A surface that mixes charged and oily side chains poses a double problem: a binder must cover the nonpolar groups without stripping water from charges it cannot pair. The site considered here, on a DUF3783 domain-containing protein from Butyricicoccus, is such a mixture, spread over helices, strands and loops. The binder is a nanobody, and both chains are numbered sequentially, without an antibody numbering scheme. Every structure and outcome below is computed, not measured.

Target sequence: MQVFLFHVPLKTEKQVAQLLRPYGISVRTISREQYTVPLGVLLGLRKAGRMLPSLGLEFAEPMLLMHGLPDDMVDAVLAQLKAAKISIDLKAITTPTNLEWNAMQMYAELRREREKFFANRK

Starting nanobody: DVQLQESGGGSVQAGGSLTLSCTASGLIFSVYKMGWYRQAPGKERELIATIRFSGKTNYKDSVQGRFIITRDNTGDNTKSTVTLQMNRLKPEDTAVYYCNTQTLFSGRQTWGQGTRVTVSS

Modelled complex:
């Protein structure tokens, strides 16, 4: 059970790690230098192949990914973030398909989905 | 855009079976929970079954054992299909059935247009 954080302050990373430690959930911040590494490689699920160079670009907002969490652990993460008033709007669960993606692709897709969701609510 | 397409409604005699289907497109990564609600004439809309991305299900007591919700996330990440198999239907199951999704980024919900189910005695 792992949580990846992107573009969060060190203080926030430590706070999330403390909140999730009792659940056996490991928390790790992925630096912008690794944003072109496929998510499956970052998780140690596959070997690094030919890698794209890092662009060094930071996200405009934080992102959170959940890997290998059962439903009750997903609920616990969401409840802990809400109780601690930690706002991370971009959240996803890893899938076999998106493990092929890197963090830049995931970030762009989550922002696109959010835009589509708000357009439908009008 | 997030689109919910419902199908499979109709009329059936008591004791019969129907299968409802709902396909959500456009929001695979953020969809956390899908489910079915129903609204009988003059009644409030009620939750009857949910299924999470993991496949974990929950049922309202009145449908437990008769209704089976399943979720197919196979294929690419552009569609998620949820099926509600309704068995041993009773006249009190007559309602408009709505597909619903709930996202990770705020718990926001999207609703289908509804499909009518009529169970005659």
């Amino acid at each position: 059970m792992q949580v990846f954080l992107f573009h969060v302050p060190l203080k926030t990373e430590k706070q999330v790690a403390q909140l999730l430690r009792p659940y056996g959930i490991s928390v790790r911040t992925i630096s912008r230098e690794q944003y072109t590494v496929p998510l499956g490689v970052l998780l140690g699920l596959r070997k690094a192949g030919r890698m794209l160079p890092s662009l060094g670009l930071e996200f405009a907002e934080p992102m959170l990914l959940m890997h290998g969490l059962p439903d009750d652990m997903v609920d616990a993460v969401l409840a802990q973030l809400k109780a601690a008033k930690i706002s991370i709007d971009l959240k996803a669960i890893t899938t076999p398909t998106n493990l092929e993606w890197n963090a830049m692709q995931m970030y762009a897709e989550l922002r696109r989905e959010r835009e589509k969701f708000f357009a439908n609510r009008k | 855009d997030v689109q919910l397409q419902e199908s499979g409604g109709g009329s059936v005699q008591a004791g019969g079976s129907l299968t409802l289907s709902c396909t959500a497109s456009g929001l695979i990564f953020s969809v956390y929970k899908m489910g079915w609600y129903r609204q009988a004439p003059g009644k409030e809309r009620e939750l009857i079954a949910t299924i999470r991305f993991s496949g974990k299900t929950n049922y309202k007591d009145s449908v437990q054992g008769r209704f089976i919700i399943t979720r197919d996330n196979t294929g690419d990440n552009t569609k998620s299909t949820v099926t509600l198999q309704m068995n041993r239907l009773k006249p009190e199951d007559t309602a408009v059935y709505y597909c619903n999704t709930q996202t990770l980024f705020s718990g926001r919900q999207t609703w289908g247009q509804g499909t009518r189910v009529t169970v005659s005695s």

Each variant is built on the best design so far, called the parent, and compared with it.

## Variant 1: L27I and F105L

L27I in CDR1 with F105L in CDR3 is predicted to boost binding greatly. The starting nanobody has no reliable placement on the target, so there are no old contacts to compare. Now L105 lies against target L90, E113, R114 and F117, while I27 only grazes target E113. Leucine plausibly suits a patch formed partly by the carbon stems of charged residues, though neither substitution is tested alone. Both are carried forward.

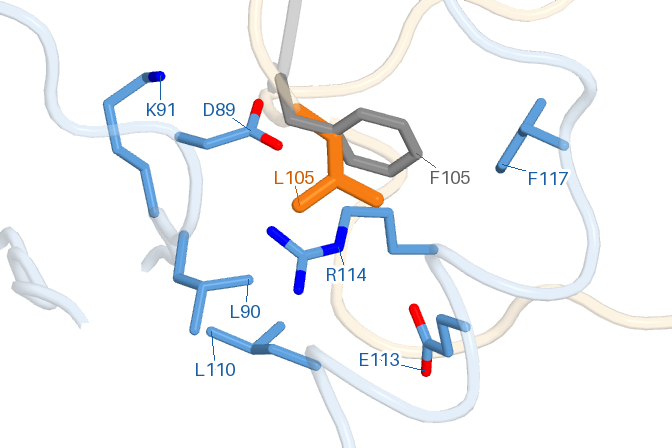
F105L is shown near target L90, E113, R114 and F117, with the old side chain gray, the new one orange and target residues blue. Throughout, dashed lines are the polar contacts of just the one model drawn; the text goes by what most predictions agree on, which may be fewer bonds.

## Variant 2: G26K and S106G

With G26K in CDR1 and S106G in CDR3, the design comes out ahead in the prediction. G26 brushed target E113 and K116, whereas K26 rests against K116. S106 hydrogen-bonded to target D89, and G106 engages it through the main chain, including a backbone-to-backbone bond. Glycine's flexibility may let the loop settle closer, and binder L105 gains contact with target L110. Although binder R52 loses a salt bridge to target D71, this variant becomes the parent.

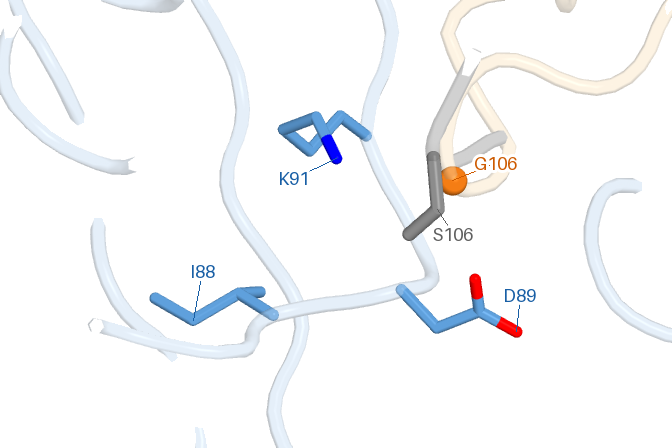
S106G is shown with target I88, D89 and K91.

## Variant 3: I27H and S54D

Combining I27H in CDR1 with S54D in CDR2 is predicted to diminish binding sharply, and no dependable pose remains. In the parent, I27 touches target F117 and S54 hydrogen-bonds to target D71. Aspartate would face a like charge there, and histidine is a more polar neighbor for the aromatic ring. Either could be responsible, and neither is kept.

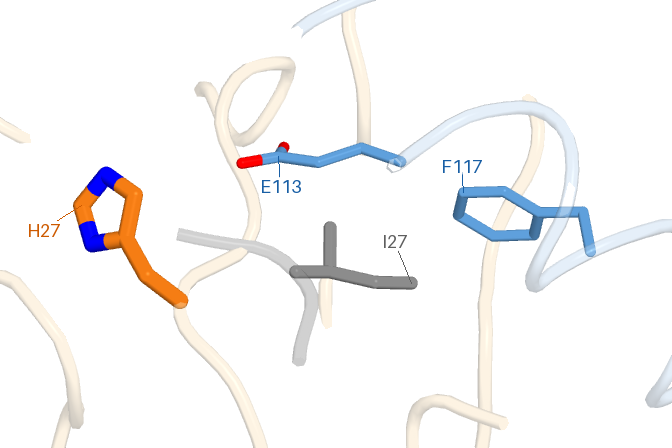
I27H is shown near target E113 and F117, with the variant laid onto the earlier design's pose.

## Variant 4: S30D and L104I

S30D in CDR1 and L104I in CDR3 come out far behind in the prediction, leaving the placement uncertain. In the parent, S30 hydrogen-bonds to target E113 through both backbone and side chain, and aspartate would probably repel that carboxylate. L104 nestles among target M66, L78, K91, A92 and I93, where isoleucine's branch near the backbone may fit poorly. The parent stands.

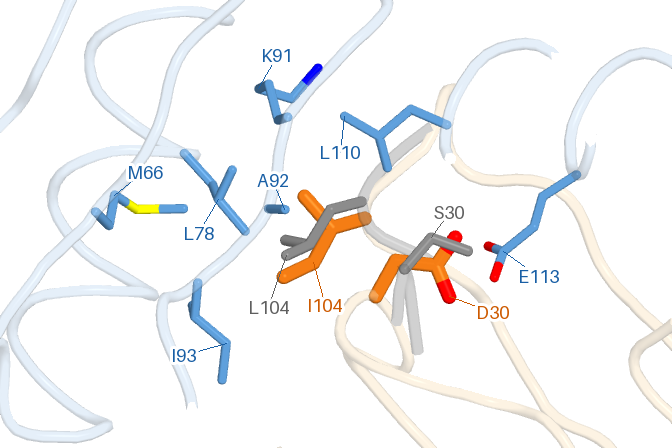
L104I and S30D are shown with target M66, L78, K91, A92, I93, L110 and E113.

## Variant 5: F29M and L104I

Pairing L104I with F29M in CDR1 also brings a large predicted loss. I104 keeps the backbone hydrogen bond to target K91 but no longer reaches target M66 or I93, suggesting that shape matters even between isomers. M29 trades target T97 for M106 and L110, and loses F29's backbone bond to target E113. The substitutions cannot be weighed separately, and both are dropped.

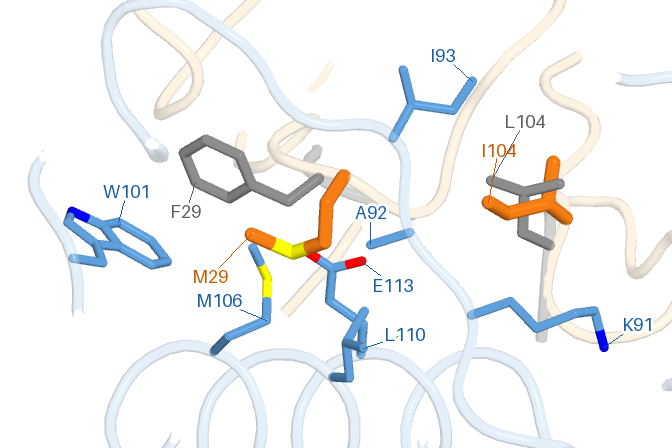
F29M and L104I are shown with target K91, A92, I93, W101, M106, L110 and E113.

## Variant 6: K26W and Q109W

The prediction puts K26W in CDR1 with Q109W in CDR3 far behind the parent. W26 leans on target E113 instead of K116. Q109 only skimmed target F117, and W109 finds no lasting partner. Binder R108 also shifts from target R114 and F117 to F118. The bulky rings may disturb their neighbors while burying little themselves. Neither is retained.

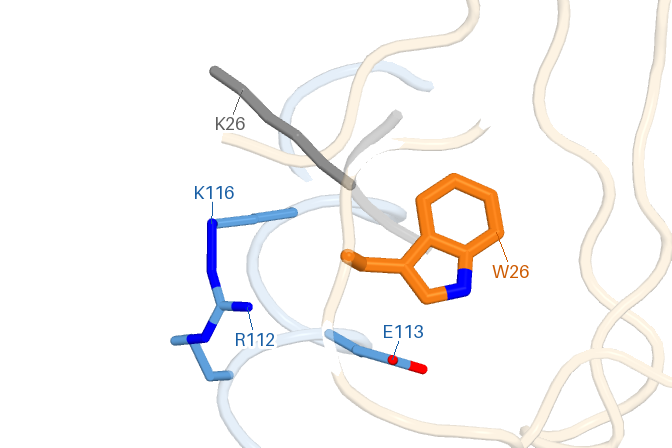
K26W is shown with target R112, E113 and K116.

## Variant 7: S30E and R52H

S30E in CDR1 together with R52H in CDR2 is predicted to diminish binding severely, and the complex cannot be modelled reliably. The parent's R52 forms a salt bridge with target D75 and a hydrogen bond to the backbone of target D71. Histidine, shorter and mostly neutral, is unlikely to do both. Glutamate at 30 would also set an acid beside target E113, in place of serine's hydroxyl. The pair is discarded.

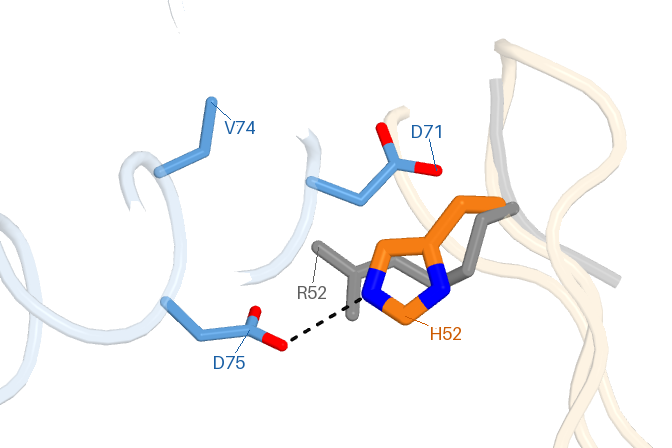
R52H is shown with target D71, V74 and D75.

## Variant 8: I28M and R52M

A variant carrying I28M in CDR1 and R52M comes out far behind in the prediction. M52 still touches target D71 but forms neither the salt bridge nor the hydrogen bond, so length without charge seems insufficient. M28 lies against target E113 and F117 but lacks I28's backbone bond to E113. The parent is unchanged.

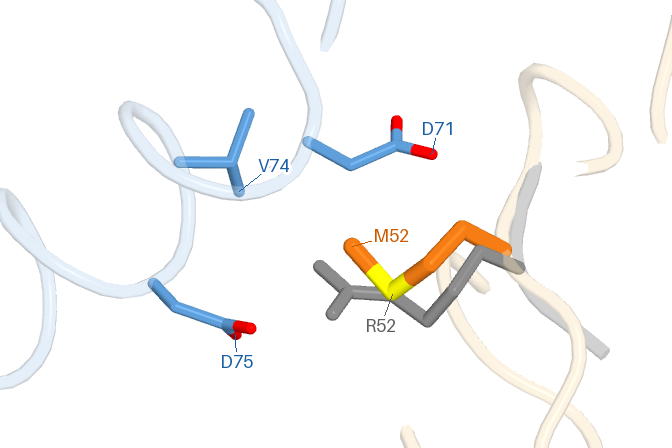
R52M is shown with target D71, V74 and D75.

## Variant 9: R52K and G106S

Predicted binding falls steeply with R52K and the CDR3 reversion G106S. K52 preserves the salt bridge to target D75 but loses the bond to the backbone of target D71, perhaps because lysine lacks arginine's broad array of donors. S106 gives up glycine's hydrogen bonds to target D89 and makes only glancing contact. Either loss may contribute, and the parent keeps R52 and G106.

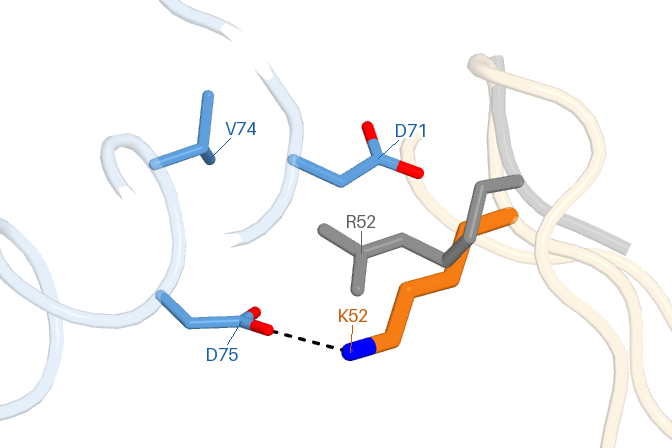
R52K is shown with target D71, V74 and D75.

## Variant 10: I28H and R108W

I28H in CDR1 with R108W in CDR3 is predicted to diminish binding greatly. H28 retains the backbone bond to target E113. W108 spreads over target F117, F118 and R121 but forfeits arginine's salt bridge to target D89, and binder G106 loses a bond to that same aspartate. Aromatic contact seems a poor exchange for this polar network, although H28 may share the cost. Both are set aside.

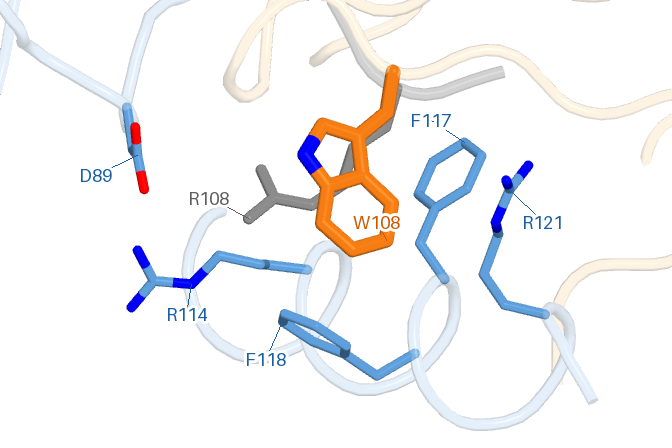
R108W is shown with target D89, R114, F117, F118 and R121.

## Variant 11: I27V and S54G

I27V in CDR1 and S54G in CDR2 leave predicted binding about level. V27 maintains contact with target F117 and adds E113. G54 hydrogen-bonds to target D71 through its backbone, standing in for serine's hydroxyl. Both positions appear to tolerate a smaller residue that does a similar job. With no clear gain, the parent stays.

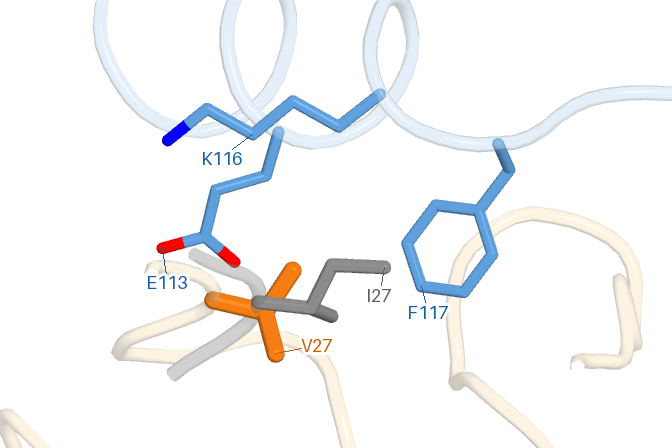
I27V is shown with target E113, K116 and F117.

## Variant 12: F29T and L104F

F29T in CDR1 and L104F in CDR3 come out ahead in the prediction. F104 keeps all of leucine's contacts and also reaches target V74, so the ring probably fills this nonpolar pocket more completely. T29 leaves target T97 and E109, stays against W101, and meets M106 and L110. Its hydroxyl adds a hydrogen bond to target E113. This variant becomes the parent, even though binder K26 now sits near the like charge of target R112.

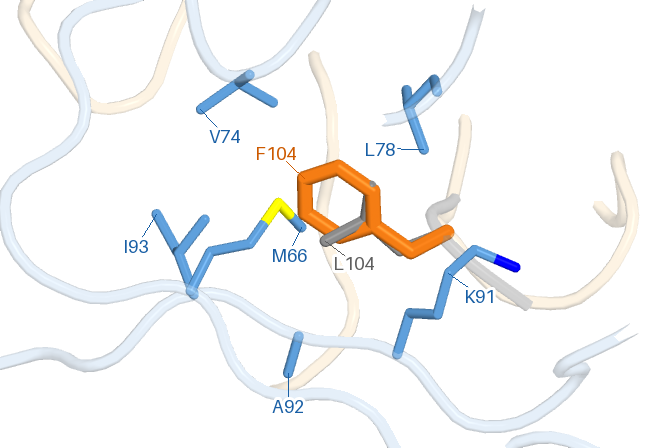
L104F is shown with target M66, V74, L78, K91, A92 and I93.

## Variant 13: I28L and T29F

Within CDR1, I28L and the reversion T29F make little difference to predicted binding. L28 keeps isoleucine's contact with target F117 and adds E113. F29 returns to target T97, W101 and E109, giving up threonine's side-chain bond. This suggests that F104 supplied much of the preceding gain, though L28 could be masking a cost at 29. The parent is retained.

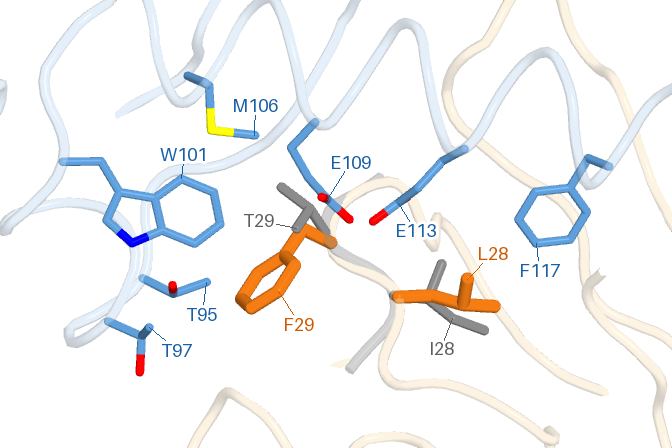
T29F and I28L are shown with target T95, T97, W101, M106, E109, E113 and F117.

## Variant 14: I28W and T103N

I28W in CDR1 with T103N in CDR3 is predicted to diminish binding. Both original residues touch target F117. W28 lies against target E113 and K116 instead, and N103 has no persistent contact. Uncovering the ring is a plausible cause, though binder Y32 and R52 also lose hydrogen bonds to target D75 and D71, respectively. Neither substitution is adopted.

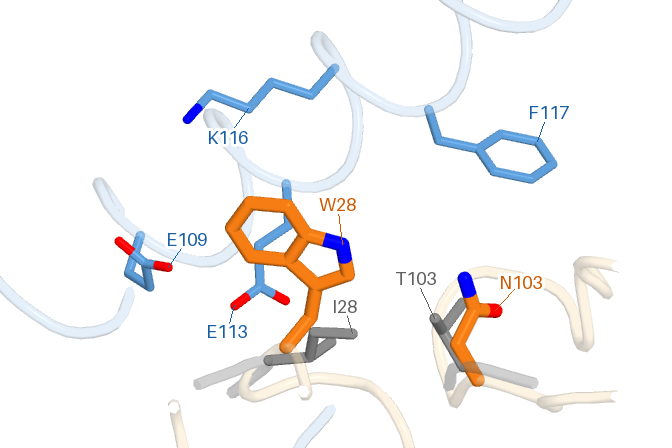
I28W and T103N are shown with target E109, E113, K116 and F117.

## Variant 15: F104A and T110W

Two CDR3 substitutions, F104A and T110W, come out far behind in the prediction. A104 holds on to target K91, backbone bond included, but abandons the rest of the pocket. W110 keeps threonine's contact with target F117 and adds K116. A methyl group probably leaves the pocket underfilled, and the added contact elsewhere does not compensate. The parent remains.

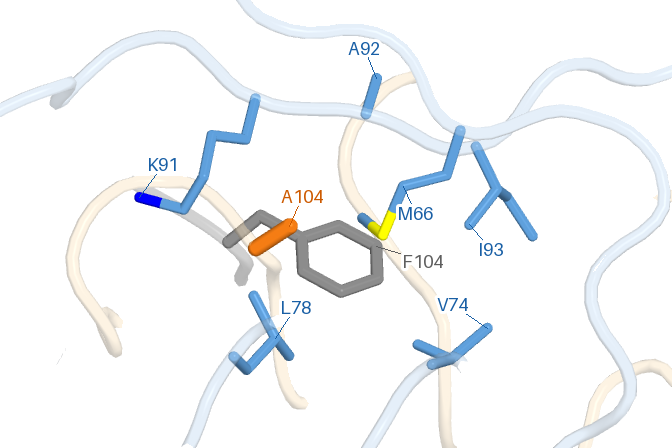
F104A is shown with target M66, V74, L78, K91, A92 and I93.

## Variant 16: F104E and Q109N

F104E and Q109N, both in CDR3, are predicted to diminish binding drastically, with no credible pose surviving. Glutamate would bring a charge into the largely nonpolar pocket that F104 occupies, likely at a high cost in lost hydration. The shorter asparagine might also disturb Q109's contact with target N120 and its backbone bond to target F118. Neither is carried forward.

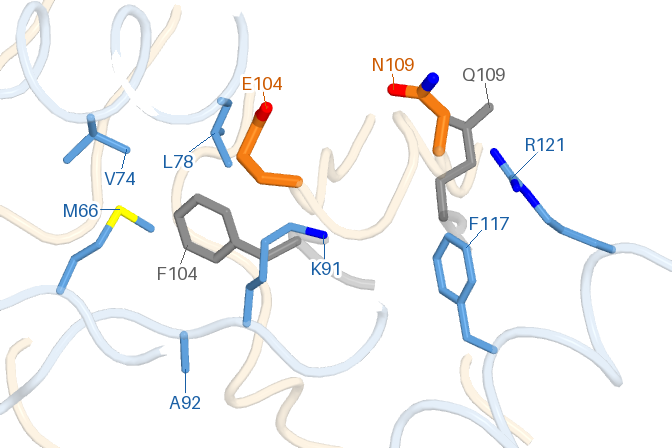
F104E and Q109N are shown with target M66, V74, L78, K91, A92, F117 and R121.

## What the predictions favor

The best design is variant 12, which carries G26K, L27I, F29T, L104F, F105L and S106G. It has a confidently modelled interface and comes out far ahead of the start in the prediction.

Final nanobody: DVQLQESGGGSVQAGGSLTLSCTASKIITSVYKMGWYRQAPGKERELIATIRFSGKTNYKDSVQGRFIITRDNTGDNTKSTVTLQMNRLKPEDTAVYYCNTQTFLGGRQTWGQGTRVTVSS

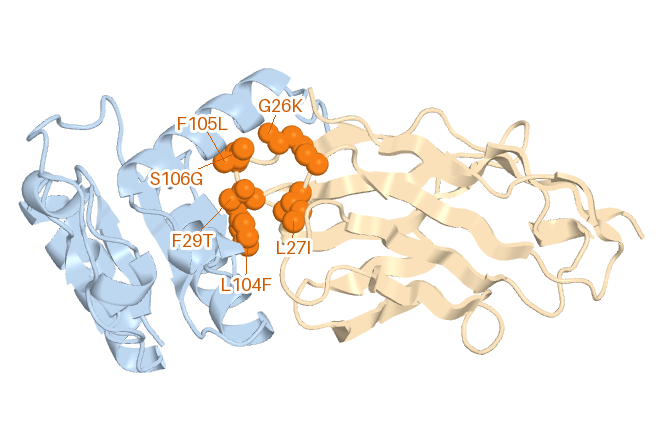
The whole final complex is shown, with the target pale blue, the binder pale orange and side chains that differ from the start as orange spheres.

Since substitutions came in pairs, preferences at single positions are inferences. The predictions favor a large nonpolar side chain at binder 104, with phenylalanine in the best design, filling the pocket of target M66, V74, L78, A92 and I93 while its backbone bonds to target K91. Beside it, they favor leucine at 105 against target L90 and glycine at 106 near target D89. Binder I28, T103 and T110 provide modest-sized cover for target F117.

The target's acids call for cations and hydrogen-bond donors: arginine at binder 52 for target D71 and D75, arginine at 108 for target D89, and serine at 30 for target E113. Binder 29 accepts threonine or phenylalanine, and 27 and 54 tolerate valine and glycine.

The predictions argue against acids at binder 30 or 54, against isoleucine, alanine or glutamate at 104, and against replacing either arginine, even with lysine at 52. They also discourage adding tryptophan around the rim, since every variant that does so falls behind its parent.